# Designing a minibinder for a DUF4143 domain-containing protein

The starting design is a 94-residue minibinder that meets its target, a DUF4143 domain-containing protein, with a strand and two helices.

Target sequence: MDYALVKEQGVTFAVVVVKSHALNNVHSRDDLKMSYQPYFPGAHIILMAQNSRGVPQYYGKTDIVNFLSRIDHRRLPWKRKNI

Starting binder sequence: NLSNLSLLQLGFRALGIANNGNDEEEVEEVAEILEKRLGPSKIKKAEKLYKNYKDSGGDDDDDDVIIEGDDDDDDDEDILIFAYYQILKYKKKK

The predicted pose of the binder on its target:
């Protein structure tokens, strides 16, 4: 699992990398997002997928994803955690 | 020590204020920093974003959305404009 956990005063969110087909499945993406909640208690969960050219798409709370869309995703504090 | 924050950290602070209802002293301090950095033209842009938010009914923050990121072009001015817009949403709620 590739993720970026942001803990700034007043906001905590986790950006979790998923496959594009998982993000684009409107019937299951909320369940997928919620499945990550136990790994990041108290954080807003944001799903991210990249196309083959590396362009990110974000799914989650409107204000957070609006902010994320304005920054280079490579500036996020990415980490990897197995299973 | 808000005056030493990076642009990105300042943006996260504004986002936190809009989402968590923080200390009013911190809200005013962040607002002052943003106003000094923006200038009148960009403050008007942030006020336009707030007006569009108000005109759309102002209640779409509860829904999850998909937004596509920019092609890796960071615009420091856009980050500041969006940060100030978040402060406006917080301060003008009653």

The binder's strand, residues 64 to 68, pairs with the target's strand around Y58 and G60, and acidic loops flank it. Binder helices 1 and 4 rest against the target helix bearing F67.

All structures and binding effects here come from computation, not experiment. Mutations are always in the binder, and each variant is compared with the incumbent, the best design so far.

## 1. D72L

Would dropping D72L from consideration mean missing a better binder?

Prediction: No, it binds about the same. This binder loop position makes no lasting contact as either aspartate or leucine, so the added hydrophobic surface appears to go unused. The starting design remains the incumbent.

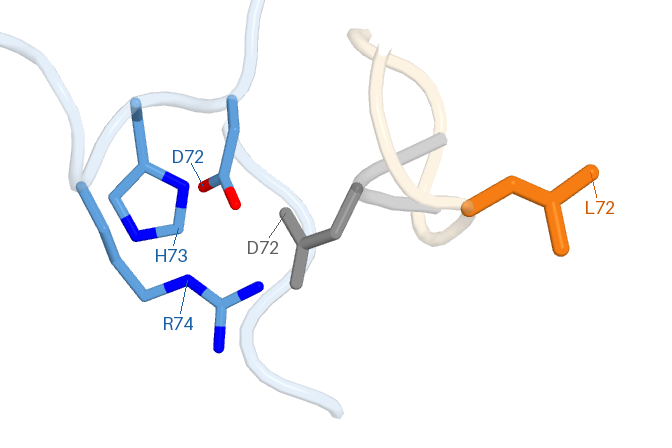
D72L near target D72, H73 and R74, with the old side chain gray, the new one orange and target residues blue. In every panel, a dashed line is a polar contact in that particular model; the description keeps to bonds found in a majority of the models.

## 2. R13Y, D63L, I67V

With R13Y, D63L and I67V, does binding drop?

Prediction: No, it holds steady. In binder helix 1, tyrosine reproduces arginine's hydrogen bond and packing with target Q9. Binder positions 63 and 67 keep their backbone hydrogen bonds, which need no particular side chain, and the valine trades contact with target N66 for S69. The incumbent stays.

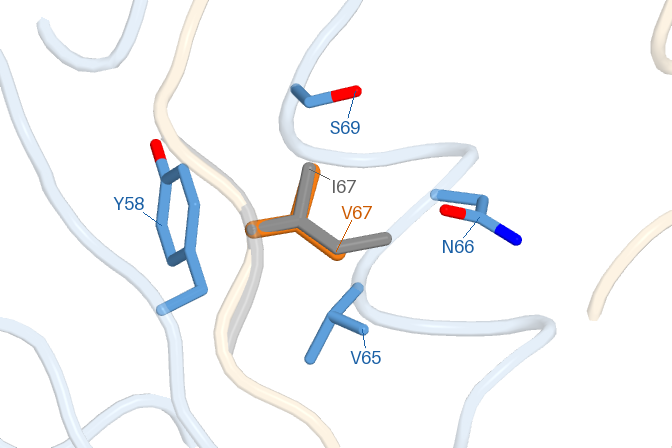
I67V with target Y58, V65, N66 and S69.

## 3. R13L, I66V

If R13L and I66V were the only differences from the incumbent, would binding remain the same?

Prediction: Yes, roughly. Leucine cannot hydrogen-bond to target Q9 but still lies against it. On the binder strand, valine keeps target Y59 as a neighbor and exchanges R29 for L23. Neither mutation is kept.

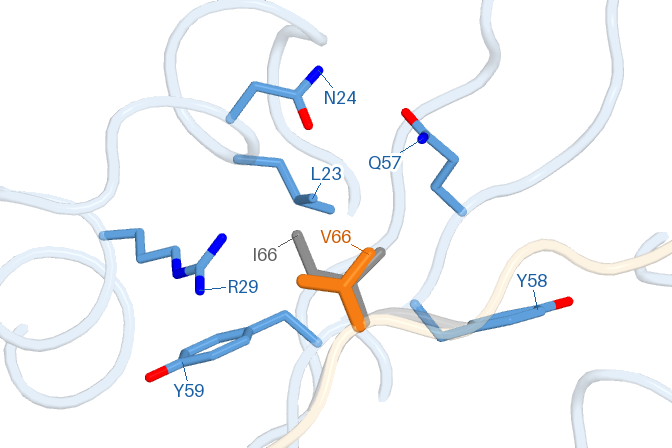
I66V among target L23, R29, Q57 and Y59.

## 4. N22Y, E26P, D64E, D72E

Would skipping N22Y, E26P, D64E and D72E cost us a better binder?

Prediction: No, binding is little changed. Binder Y22 reaches from a loop to target G10, while binder P26 makes no steady contact and E72 only grazes target R74. Binder E64 adds a hydrogen bond to target Y59 but, like aspartate, sits between attractive K33 and repulsive D30. The new contacts bring no clear gain, and the incumbent stays.

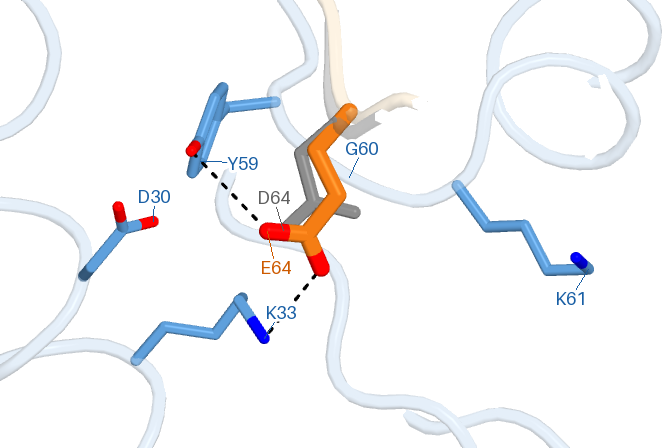
D64E with target D30, K33, Y59 and G60.

## 5. D64G, K89M

Judge the D64G, K89M variant: does binding fall?

Prediction: No, it stays level. The binder gives up salt bridges from position 64 to target K33 and from position 89 to target D63. There may be compensation: repulsion from target D30 disappears, the glycine pairs with target G60, and binder D63 takes over the bridge to K33. The variant is set aside.

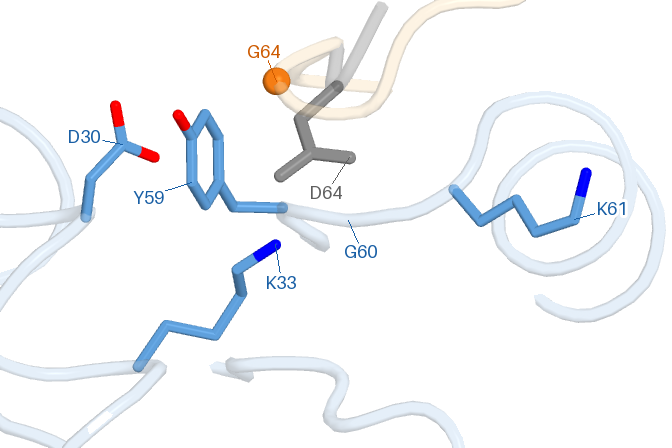
D64G beside target D30, K33 and G60.

## 6. G16R

With G16R alone, would binding stay the same?

Prediction: Yes, approximately. The arginine extends from binder helix 1 to touch target G10 and hydrogen-bond to the backbone of target Q9. Binder N20 meanwhile loses its bond to that same loop, so the changes may cancel. The incumbent stays.

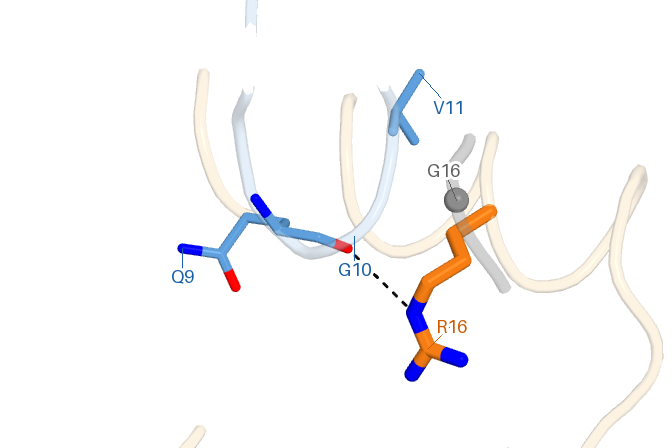
G16R beside target Q9, G10 and V11.

## 7. I67L

Suppose we pass over I67L. Do we miss a better binder?

Prediction: No, it binds much as before. Leucine preserves the backbone pairing with target Y58 and the packing against target V65 and N66. This strand position seems to accept several aliphatic shapes. The mutation is not kept.

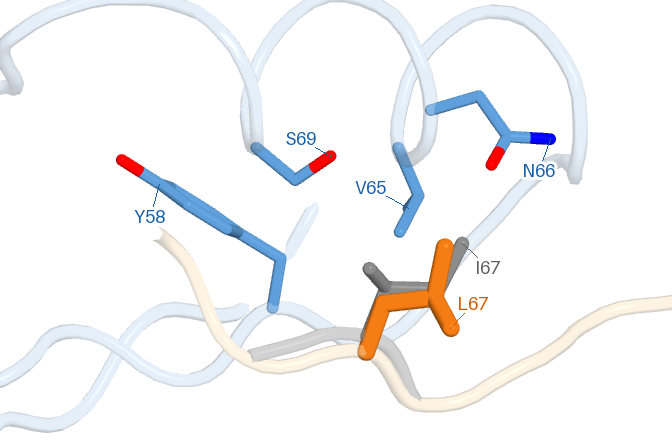
I67L with target Y58, V65 and N66.

## 8. V65S

Does V65S weaken binding?

Prediction: No, binding climbs. Serine retains valine's backbone pairing with target G60 and contact with target T62, and adds a hydrogen bond to that threonine. A small hydroxyl probably suits this polar neighbor better than a methyl group does. Binder D63 also gains backbone pairing with target T62, and binder E68 a salt bridge with target R53. This variant becomes the incumbent.

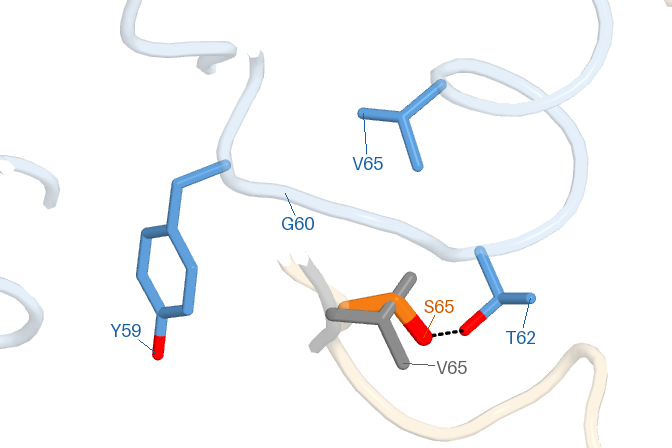
V65S with target G60 and T62.

## 9. D63E, E68K, G69A

If only D63E, E68K and G69A changed, would binding remain the same?

Prediction: No, it would increase. Binder E63 keeps the backbone bonds to target T62. Binder K68 still touches target V55 but loses glutamate's contacts with N51, R53 and Q57. Just past the strand, alanine adds a methyl group against target P56 and S69. That packing could help, though no mutation is tested alone. All three carry forward.

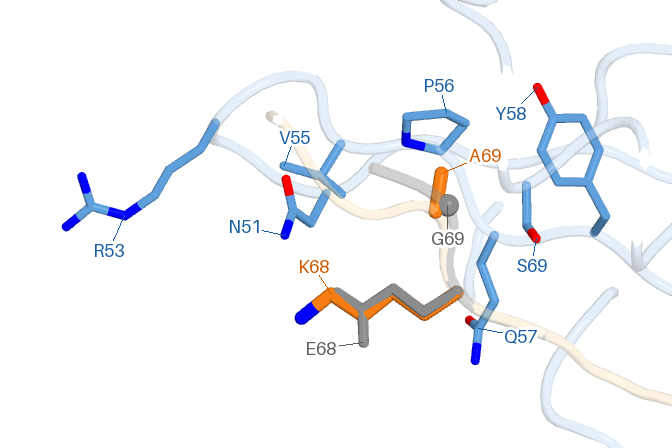
E68K and G69A near target R53, V55, P56 and S69.

## 10. F12A, D78S

Would leaving out F12A and D78S mean missing a better binder?

Prediction: Yes, the pair binds better. In binder helix 1, phenylalanine touches target V6, E8, F13 and F67, whereas alanine reaches only E8. Binder L8 shifts from target I71 to L76, and binder N22 finds target Q9, suggesting that the helix settles differently without the ring. In helix 4, the serine just brushes target R70. Both mutations join the incumbent.

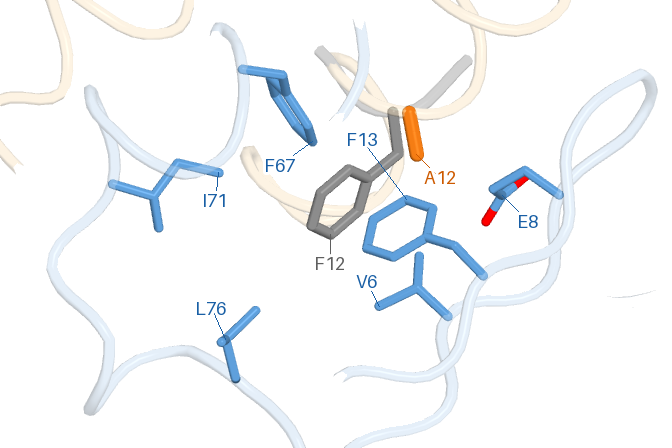
F12A facing target V6, E8, F13 and F67.

## 11. F82Y, K94Q

Judge F82Y with K94Q: does binding drop?

Prediction: No, it rises. Tyrosine keeps the ring of binder helix 4 against target N66, F67 and R70 and adds a hydrogen bond to the backbone of target D63. Binder position 94 has no lasting contact either way, making the hydroxyl the likelier, though unproven, cause. Both are kept.

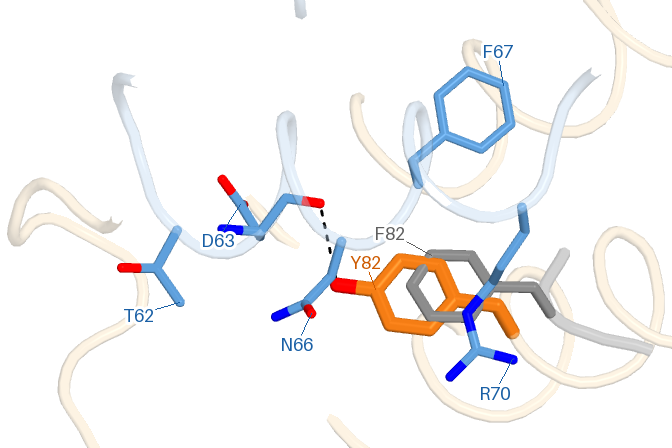
F82Y with target D63, N66, F67 and R70.

## 12. R13A, I66V, I67V

Would binding be unchanged by R13A, I66V and I67V?

Prediction: No, it would decrease. In the incumbent, binder R13 now forms a salt bridge with target E8, which alanine cannot supply. Binder V66 trades target L23 for Y59, and V67 keeps isoleucine's contacts. The lost bridge is a plausible cause, since the earlier, tolerated replacements of R13 had no such bridge to lose. The incumbent stays.

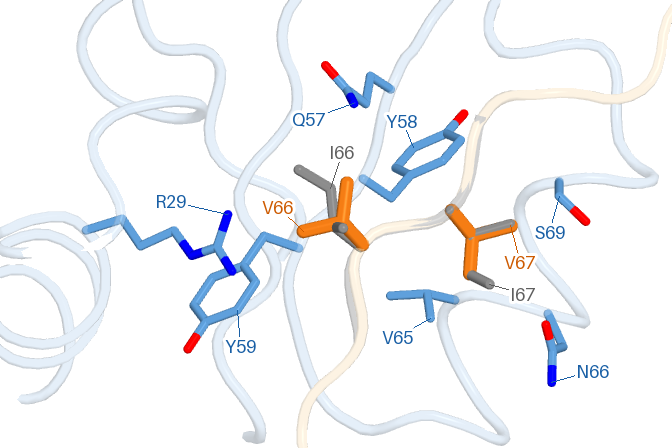
I66V and I67V with target Q57, Y58, Y59 and V65.

## 13. L5F, D61A, S78N

Would discarding L5F, D61A and S78N forfeit a better binder?

Prediction: No, binding declines sharply. In the incumbent, binder L5 grazes target E8, binder D61 pairs with the backbone of target T62, and binder S78 hydrogen-bonds to target R70. The variant yields no reliable bound structure, so contacts cannot show which mutation is responsible. None is kept.

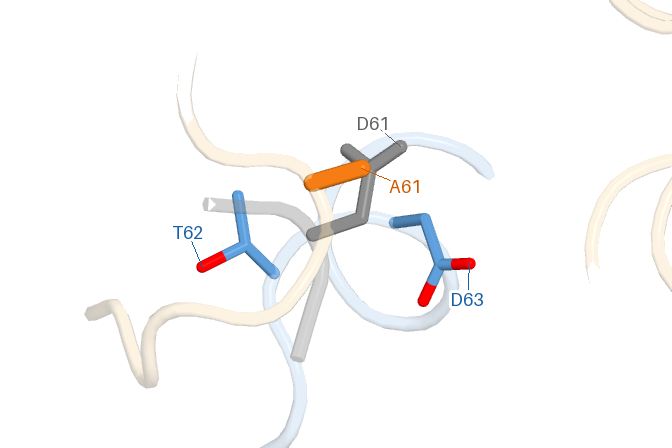
D61A near target T62 and D63.

## 14. A12F

Does binding drop with A12F?

Prediction: Yes, steeply. The restored ring regains target V6, F13 and F67, but binder L8 and L15 both lose target F67, and L8 also loses L76. The bulk seems to displace helix 1 from a better fit. This isolated reversal supports F12A as a contributor in variant 10. Alanine stays.

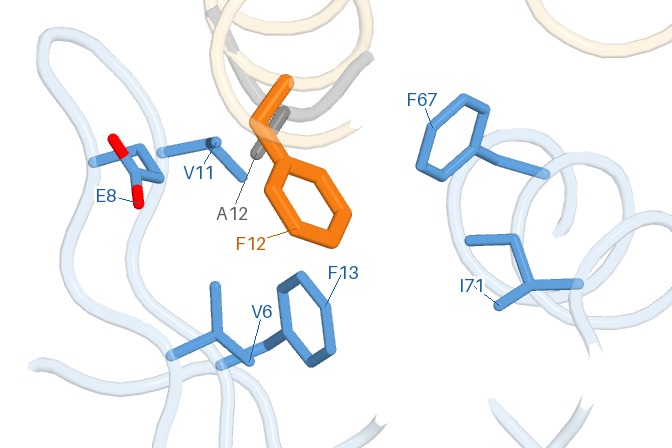
A12F against target V6, E8, F13 and F67.

## 15. Y50L

If Y50L were the only difference, would binding remain the same?

Prediction: Yes, more or less. Neither residue at this position in binder helix 3 makes steady contact with the target, which probably explains the indifference. The incumbent stays.

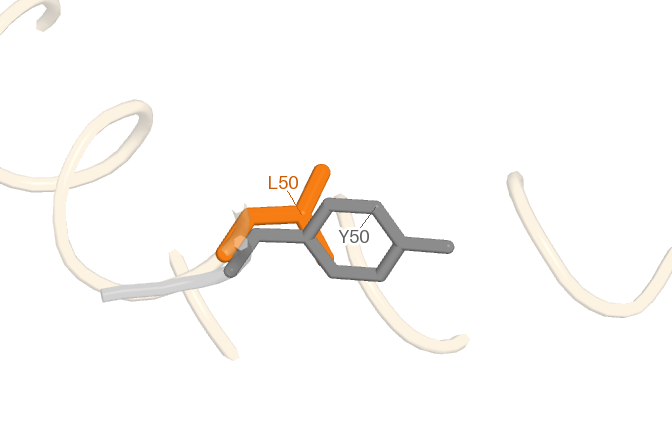
Y50L, with no target residue near enough to draw.

## 16. L49M, I66V, I67V, D70K

Would dropping L49M, I66V, I67V and D70K mean missing a better binder?

Prediction: Yes, this variant binds better. Binder M49, like leucine, only skims target R70. The valines make the same contacts as in variant 12, this time with binder R13 intact. In the loop, lysine keeps the backbone pairing with target S69 and adds packing on S69 and R70, despite sharing the arginine's positive charge. That packing may help, but the credit cannot be divided. All four are kept.

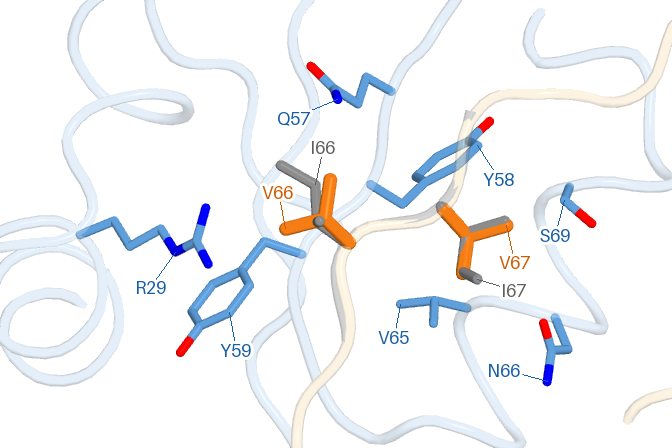
I66V and I67V beside target Q57, Y58, Y59 and V65.

## 17. L8A, R13F, D64N, A69M

Judge L8A, R13F, D64N and A69M together: does binding drop?

Prediction: Yes, drastically. These mutations shorten the leucine resting on target F67 and L76, remove the charges that pair with target E8 and K33, and put a long side chain beside target P56. No dependable complex emerges, so the cause remains unresolved. The incumbent stays.

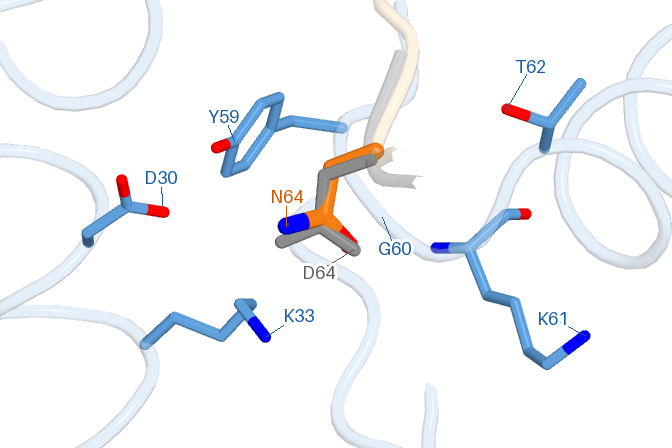
D64N near target D30, K33, Y59 and G60.

## The final design

Variant 16 is the best overall, with a confidently modelled interface and far better predicted binding than the start. It carries F12A, L49M, D63E, V65S, I66V, I67V, E68K, G69A, D70K, D78S, F82Y and K94Q.

Final binder sequence: NLSNLSLLQLGARALGIANNGNDEEEVEEVAEILEKRLGPSKIKKAEKMYKNYKDSGGDDDDEDSVVKAKDDDDDDESILIYAYYQILKYKKKQ

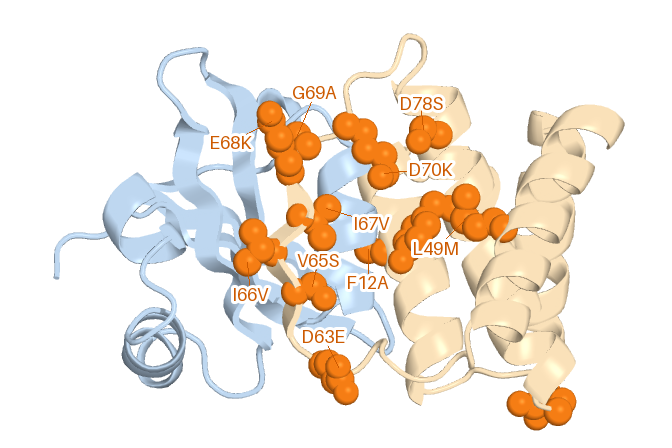
The final complex, with the target pale blue, the binder pale orange and side chains that differ from the start as orange spheres.

## What does this target want from a binder?

The predictions favor a binder strand whose backbone pairs with target P56, Y58 and G60, with flanking loops bonded to target T62 and S69. Along it, they favor serine at binder position 65 to hydrogen-bond with target T62, and accept modest aliphatic side chains at 66 and 67. Alanine at 69 and lysine at 70 add packing, though each arrives with other mutations.

Around target F67, the preferred binder has leucines at 8 and 15, a small residue at 12, and a tyrosine at 82 that both packs and hydrogen-bonds. Binder R13 opposite target E8 and binder S78 beside target R70 look worth preserving.

The clearest thing to avoid is phenylalanine at binder position 12, where extra contacts accompany much weaker predicted binding. Combined changes at 5, 61 and 78, or at 8, 13, 64 and 69, also fare badly, while substitutions at 50 and 72 offer little.